Scientist: How does a small protein grip a site where a β-strand edge, with backbone groups needing hydrogen bonds, runs beside a greasy groove? The target is an ACT domain-containing protein from unclassified Candidatus Omnitrophota.

Target sequence: MAKASKVKEIVATTPNKVGMLAKITNAISDAGVNIIAISAHAAGKKAKFMIVTEDNQKAMRALRKKKLIVGEKNAVSVALSNKIGSARELANKLAKAGIDLNYCYGSTSSGSESLMVFSTKDIKKALEVCG

Starting minibinder: SKSIQEIFAEFWDKVLLPALSLFKEKGYKVSIYVDKDGKVSLGFSNKVSPKEYKKWLKKFLKKVKSS

Computed backbone of the complex, before any changes:
């Protein structure tokens, strides 16, 4: 059974240049902050990075010292088993509850839990349905 | 038409899970992003050579396009 949590994600918007992922991860790591989840995608001439950390305020201060434009948004994280059908089961729950998503991403690491993070204005309902 | 979460789930089962199984011993992290504009982005963090990564990525994208 998937468990949902309210999380805050950092959203960094940068030029779409080689090395930006490393710049971001190094800045946060050098500040002594663990990264829980990170996703990157191109948005035209820009790149967007969504980052969940153990201490977002410290991470954002470090990123701003590097002159990066960052904000913070509320999101929902859900743990997924690494089995076919787990994400479909979650998708069906969200659809049945009428929960509209702005975007979602999934991130996994070898040998550990997989995580889905999604943006919705219906956070309270999402937590109730998936929690 | 398909919702964001339906698109995500399809890519998760058909793309992400097979990639994770294939690259698990190499320490990859795999991510998939989907938004309401229909953007789907696939990302790999890696300990694999650029050559090996490009070869695998081309295979993967062909599989995704045929779905």
């Amino acid at each position: 059974m998937a468990k949902a949590s309210k999380v805050k994600e950092i959203v960094a918007t940068t030029p779409n240049k080689v090395g930006m992922l490393a710049k971001i991860t190094n800045a946060i790591s050098d500040a002594g902050v663990n990264i829980i989840a990170i996703s990157a995608h191109a948005a035209g001439k820009k790149a967007k990075f969504m980052i969940v950390t153990e201490d977002n305020q410290k991470a954002m201060r470090a990123l701003r010292k590097k002159k990066l434009i960052v904000g913070e948004k509320n999101a929902v994280s859900v743990a997924l088993s690494n089995k076919i059908g787990s994400a479909r089961e979650l998708a069906n729950k969200l659809a049945k509850a009428g929960i509209d998503l702005n975007y979602c991403y999934g991130s996994t690491s070898s040998g550990s839990e997989s995580l889905m993070v999604f943006s919705t204005k219906d956070i309270k309902k999402a937590l109730e349905v998936c929690g | 038409s398909k919702s964001i979460q339906e698109i995500f789930a399809e890519f998760w089962d058909k793309v992400l899970l097979p990639a994770l199984s294939l690259f698990k011993e190499k320490g990859y992290k795999v991510s998939i992003y989907v938004d309401k504009d229909g953007k789907v982005s696939l990302g790999f963090s890696n300990k694999v050579s650029p050559k090996e990564y490009k070869k695998w990525l081309k295979k993967f994208l062909k599989k995704v396009k045929s779905s």

Colleague: The binder pairs its first strand with that edge and lays its first helix in the groove. All structures here are computed, and each effect reflects a prediction of interface quality, not a measurement. Each round mutates the parent sequence, the best binder so far.

Scientist: What about I4P, Q5E and Y33P?

Colleague: Binder helix residues Ile4 and Gln5 lie around target Leu101, while strand residue Tyr33 touches target His41, Met50, Tyr103 and Tyr105. Predicted affinity decreases sharply, and no reliable complex emerges. Proline lacks a backbone NH and may disrupt the strand, though the three effects cannot be separated.

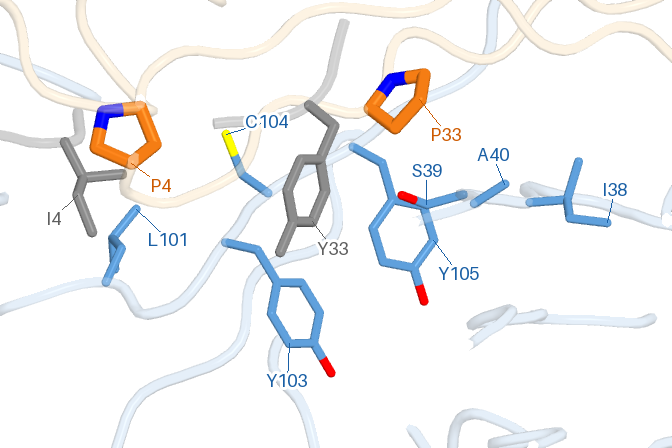
Y33P and I4P near target Leu101, Tyr103 and Tyr105, with old side chains gray, new ones orange and target residues blue. These views use one predicted model apiece and draw its polar contacts as dashes; only those that persist from model to model count as bonds in the text.

Scientist: And Y33G alone, removing that same ring?

Colleague: This is predicted to boost binding and becomes the parent sequence. Gly33 only grazes the target, but binder Trp12 gains target Ser107 and binder Ser31 gains target Ile38. Less bulk may let the strand settle better.

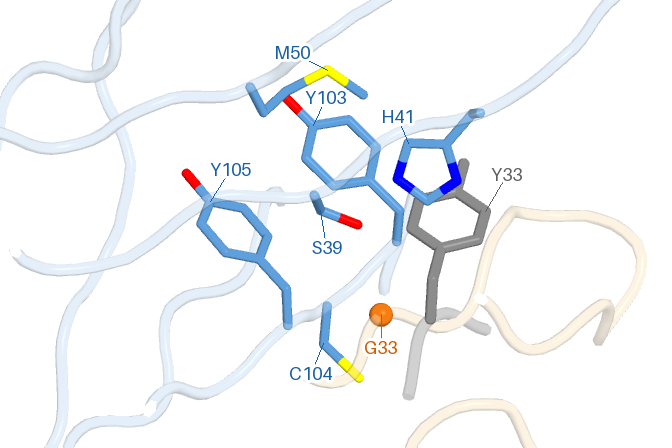
Y33G beside target His41, Met50, Tyr103 and Tyr105.

Scientist: What do V30A, F44E and K54N do?

Colleague: Val30 pairs its backbone with target Thr108, second-strand Phe44 brushes target Leu21, Thr25 and Ile38, and second-helix Lys54 has no lasting contact. Predicted binding is greatly reduced, leaving the binder's placement uncertain. Replacing a hydrophobic ring with a charge could destabilize its fold.

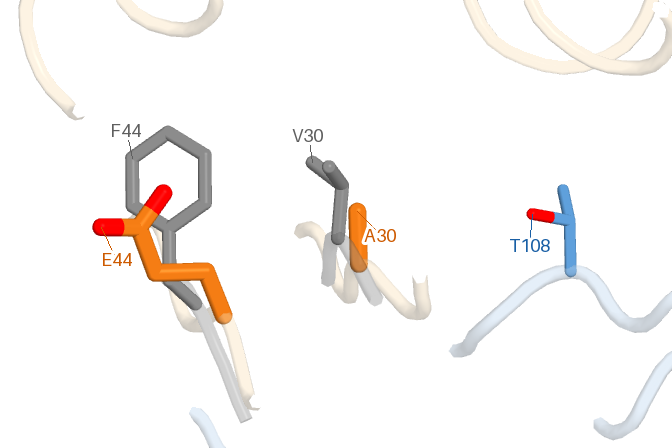
V30A and F44E with target Thr108.

Scientist: How about Q5N and L16V in the first helix?

Colleague: Gln5 touches target Ala91 and Leu101, and Leu16 touches target Thr108. Predicted binding is essentially unchanged, so the parent stays. Asn5 hydrogen-bonds to the target backbone at Ile99 and Leu101, while Val16 loses steady contact; the changes may cancel.

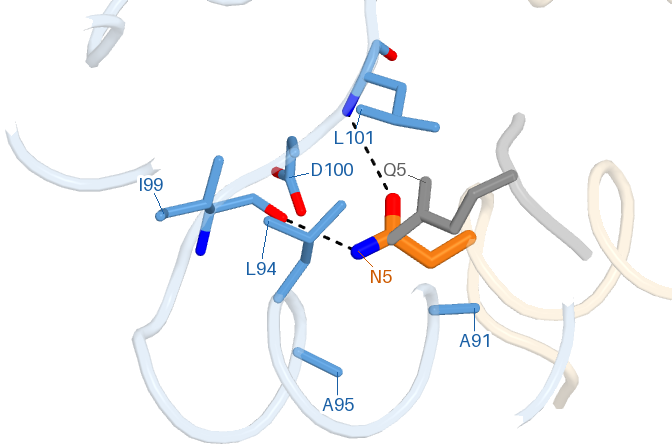
Q5N near target Ala91, Ile99 and Leu101.

Scientist: And the larger ring of Y28W?

Colleague: Tyr28, in a binder loop, skims target Thr108. Predicted affinity holds about level, and the mutation is dropped. Trp28 finds no stable partner, suggesting that this ring contributes little.

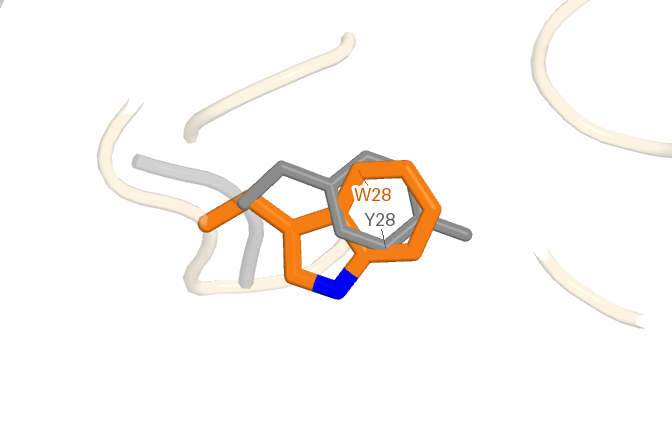
Y28W, with no target residue close enough to draw.

Scientist: What if Q5N comes with L16F and Y28F?

Colleague: Gln5 again starts against target Ala91 and Leu101, with Leu16 and Tyr28 by target Thr108. Predicted binding is about the same, and the parent is retained. Phe16 reaches target Gly106, Ser107 and Ser114, but binder Ile4 loses target Tyr103 and Cys104, perhaps an even trade.

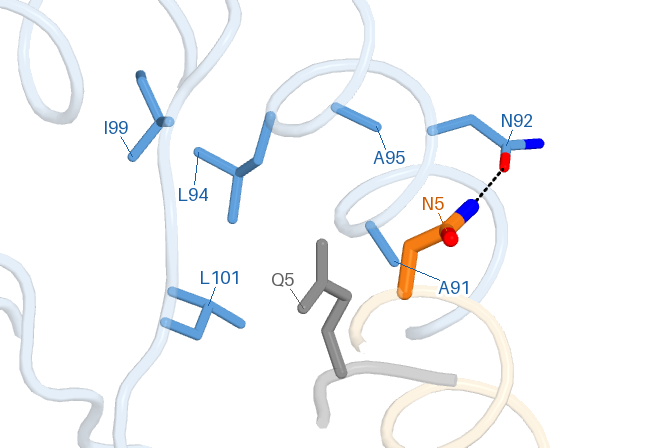
Q5N beside target Ala91, Asn92 and Leu101.

Scientist: What happens with F8Y, L17S and F44E?

Colleague: Phe8 fills the groove by target Ala87, Cys104 and Met116, Leu17 lies on target loop residues Asn82 to Ile84, and Phe44 makes only glancing contact. Predicted affinity decreases steeply, with no dependable pose. A buried hydroxyl could be costly, and this is the second collapse involving Glu44, but neither is isolated.

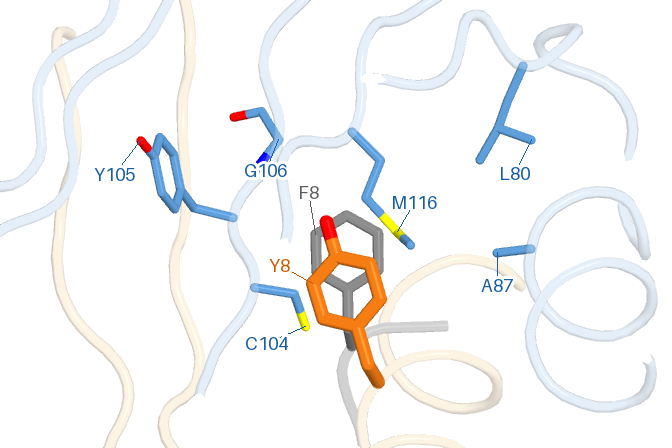
F8Y among target Ala87, Cys104, Tyr105 and Met116.

Scientist: And Q5E, G33Y and Y53R?

Colleague: Gln5 rests on target Ala91 and Leu101, Gly33 sits near target His41, and second-helix Tyr53 grazes target Leu21. The set is predicted to diminish binding greatly, and the complex becomes uncertain. Restoring tyrosine presumably undoes the earlier gain, and the new charges may add to the cost.

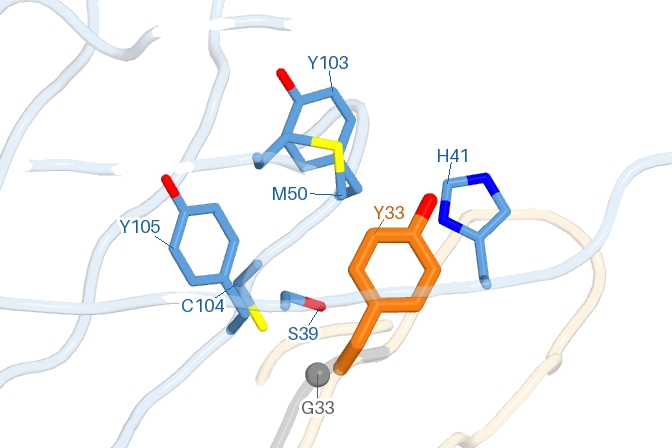
G33Y near target His41, Tyr103 and Tyr105.

Scientist: What about Q5Y, F8I and A9S?

Colleague: Gln5 and Phe8 line the groove, and Ala9 meets target Ala87 and Arg88. Predicted binding is reduced. Tyr5 adds a hydrogen bond to the backbone of target Ile99, but Ile8 keeps only target Cys104 and Met116, and Ser9 only target Arg88. The groove is probably less well filled.

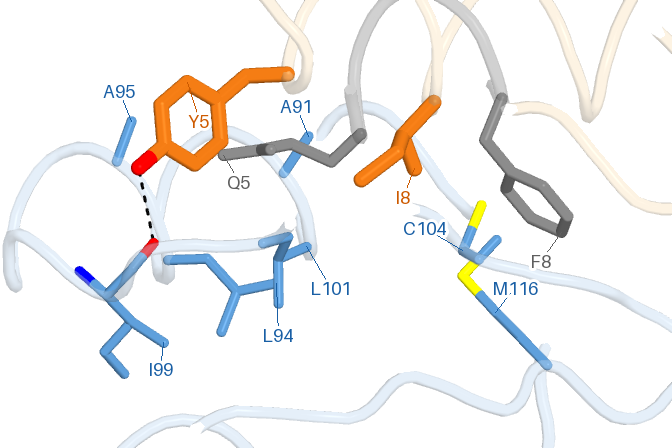
Q5Y and F8I with target Ala91, Ile99, Cys104 and Met116.

Scientist: Where the first strand begins, how do K29R and V30M fare?

Colleague: Lys29 hardly reaches target Thr108, whose backbone pairs with Val30. Predicted affinity increases, and both mutations carry forward. Met30 preserves the pairing, while Arg29 hydrogen-bonds to target Ser107, Ser112 and the Glu113 backbone. Arginine's several donors offer a plausible explanation, although methionine may contribute.

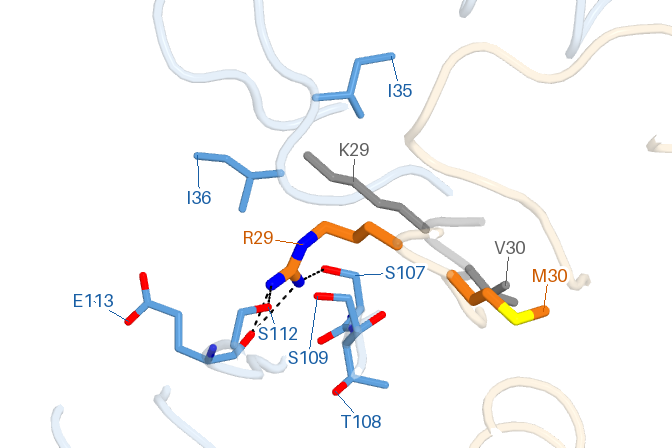
K29R and V30M beside target Ser107, Thr108, Ser112 and Glu113.

Scientist: And I4P, L17S and L20H?

Colleague: Ile4 touches target Leu101, Tyr103 and Cys104, Leu17 target Asn82, and Leu20 target Thr108 and Ser109. Predicted binding is improved, giving a new parent sequence. Pro4 keeps only Tyr103 and Ser17 has no steady partner, but His20 meets target Asn82, Ser109 and Ser110, hydrogen-bonding to the Ser109 backbone. Histidine may suit these polar loops, and proline is often tolerated near a helix's start.

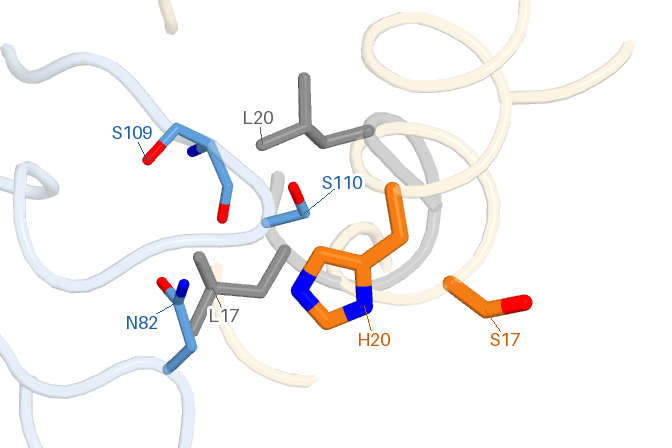
L20H and L17S near target Asn82, Ser109 and Ser110, with the old binder laid onto the new pose.

Scientist: What does Q5E do by itself?

Colleague: Gln5 still lies against target Ala91 and Leu101. Predicted affinity decreases sharply. Glu5 keeps both contacts, but binder Pro4 loses target Tyr103 and binder Trp12 loses target Ser107 and Thr108. A carboxylate may be awkward on this nonpolar patch when binder Glu6 is also negative.

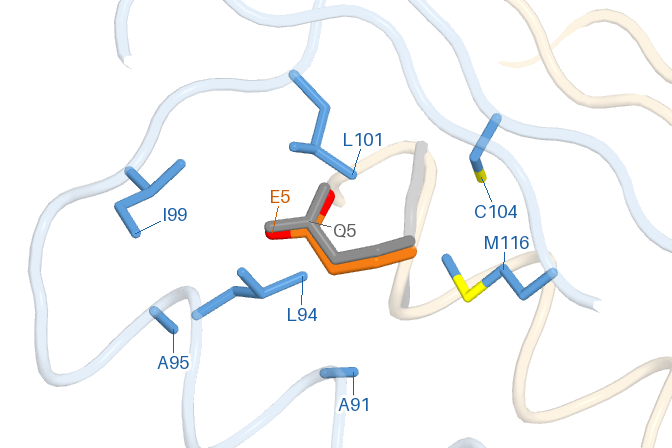
Q5E near target Ala91, Leu94 and Leu101.

Scientist: And Q5E together with E6R?

Colleague: Gln5 has those same partners, and Glu6 just brushes target Ala91. The pair is predicted to boost binding and enters the parent sequence. Glu5 adds target Leu94, and Arg6 hydrogen-bonds to target Asn92. Arg6 is the only difference from the previous round, so it accounts for the reversal, perhaps through that bond or by balancing its neighbor's charge.

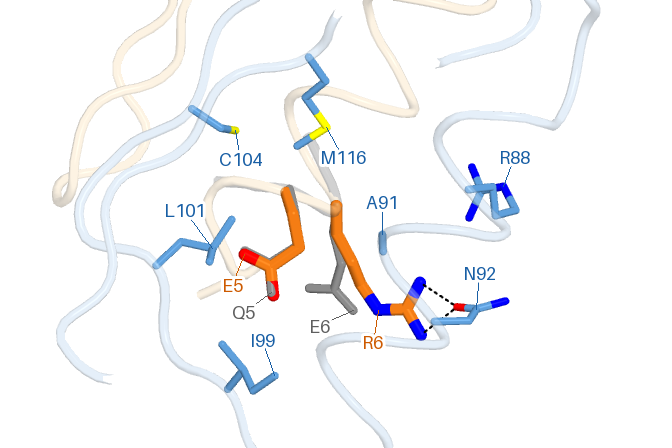
Q5E and E6R with target Arg88, Ala91, Asn92 and Leu101.

Scientist: What about G43I in the second strand?

Colleague: Gly43 makes faint contact with target Leu21. Predicted binding is greatly reduced. Ile43 nestles against target Leu21, Ile38, Ser39 and Ala40, yet binder Leu16 loses target Lys83 and Ile84, and binder Ala19 loses target Thr108. The added bulk may shift the first helix away from those loops.

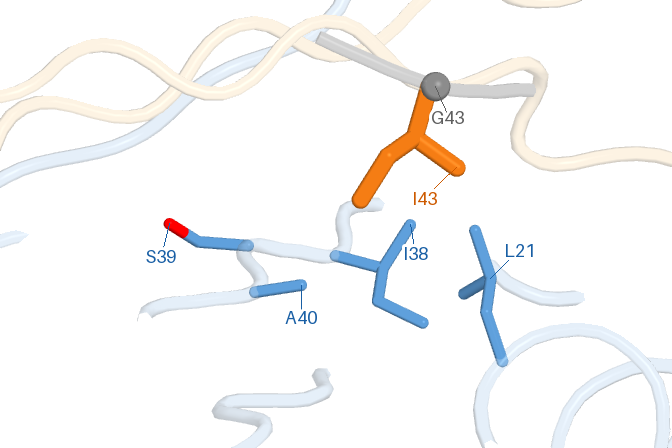
G43I among target Leu21, Ile38, Ser39 and Ala40.

Scientist: How do W12F and K51E compare?

Colleague: Trp12 spans target Leu80, Ala87, Gly106 to Thr108, and Ser114, while second-helix Lys51 has no regular partner. Predicted affinity decreases a great deal. Phe12 retains only Ala87 and Ser114, and Glu51 stays off the interface. The smaller ring probably underfills the groove, though the charge reversal could also matter.

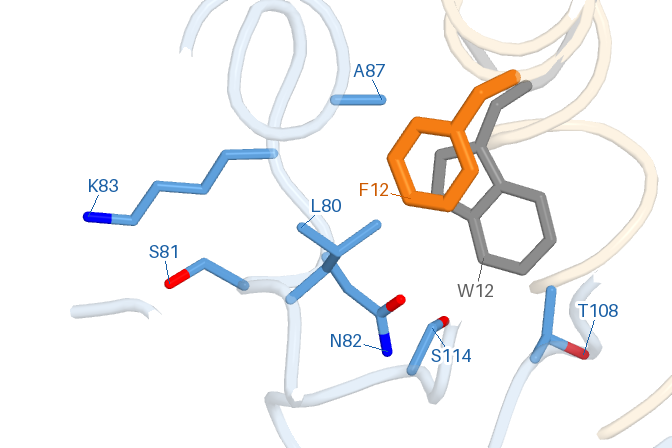
W12F near target Leu80, Ala87, Thr108 and Ser114.

Scientist: And W12F with S31N and G43I?

Colleague: Trp12 and Gly43 start as before, and Ser31 touches target Ile38 and hydrogen-bonds to target Ser107. These are predicted to diminish binding. Asn31 bonds to the Ile38 backbone instead, Ile43 repeats its packing, and Phe12 holds target Ala87, Thr108 and Ser114. The contacts do not clearly explain why the loss is milder than with G43I alone.

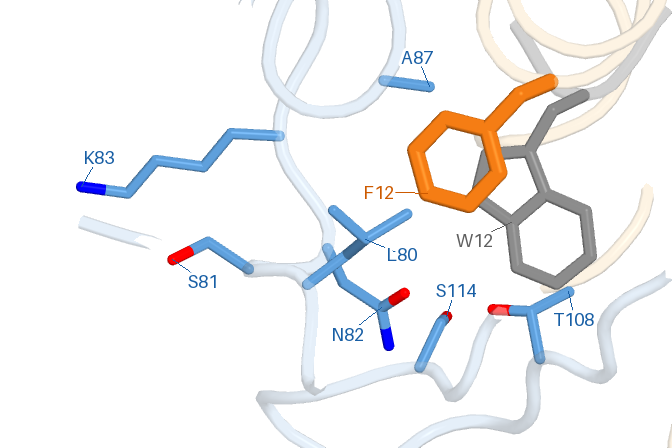
W12F beside target Ala87, Thr108 and Ser114.

Scientist: What if R6E accompanies W12F and S31N?

Colleague: Arg6 bonds to target Asn92, Trp12 occupies the groove, and Ser31 bonds to target Ser107. Predicted binding is reduced, so the parent stands. Glu6 loses the Asn92 bond, Asn31 again bonds to target Ile38, and Phe12 covers less surface. The lost bond and smaller ring may share the blame.

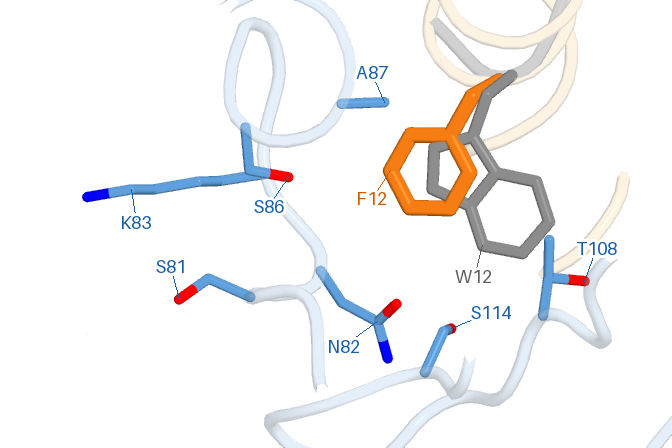
W12F with target Asn82, Ala87, Thr108 and Ser114.

Scientist: Which design comes out best?

Colleague: The one carrying I4P, Q5E, E6R, L17S, L20H, K29R, V30M and Y33G. Its predicted binding is greatly improved over the start, and its interface is modelled with confidence.

Final sequence: SKSPERIFAEFWDKVLSPAHSLFKEKGYRMSIGVDKDGKVSLGFSNKVSPKEYKKWLKKFLKKVKSS

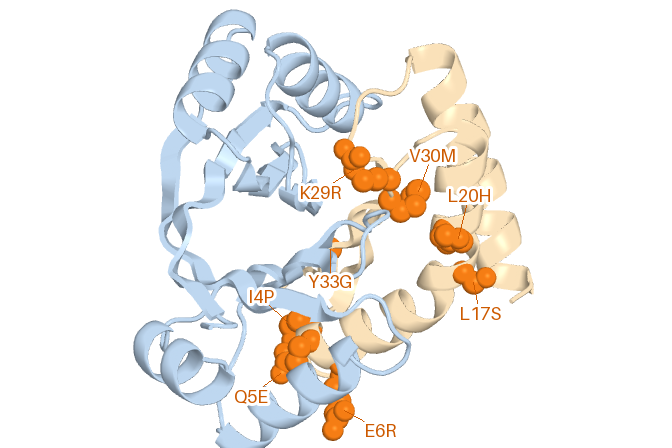
The final complex, with the target pale blue, the binder pale orange and side chains that differ from the start as orange spheres.

Scientist: So what does this target want from a binder?

Colleague: The predictions favor backbone pairing from binder positions 30, 32, 34 and 36 to target Thr108, Gly106, Cys104 and Asn102, beside a helix that fills the groove with large aromatics. Phe8 and Trp12 serve there, although neither is mutated alone. They also favor glycine at binder positions 33 and 43, and Arg6 facing target Asn92 when position 5 is glutamate. Binder Arg29 and His20 arrive in favorable combinations but keep no steady contacts in the final model, so their roles are less certain.

The predictions argue against acids at both 5 and 6, and against bulk at 33 or 43 even when it adds contacts. More tentatively, they favor avoiding a smaller ring at 12, proline in the pairing strand and glutamate at 44.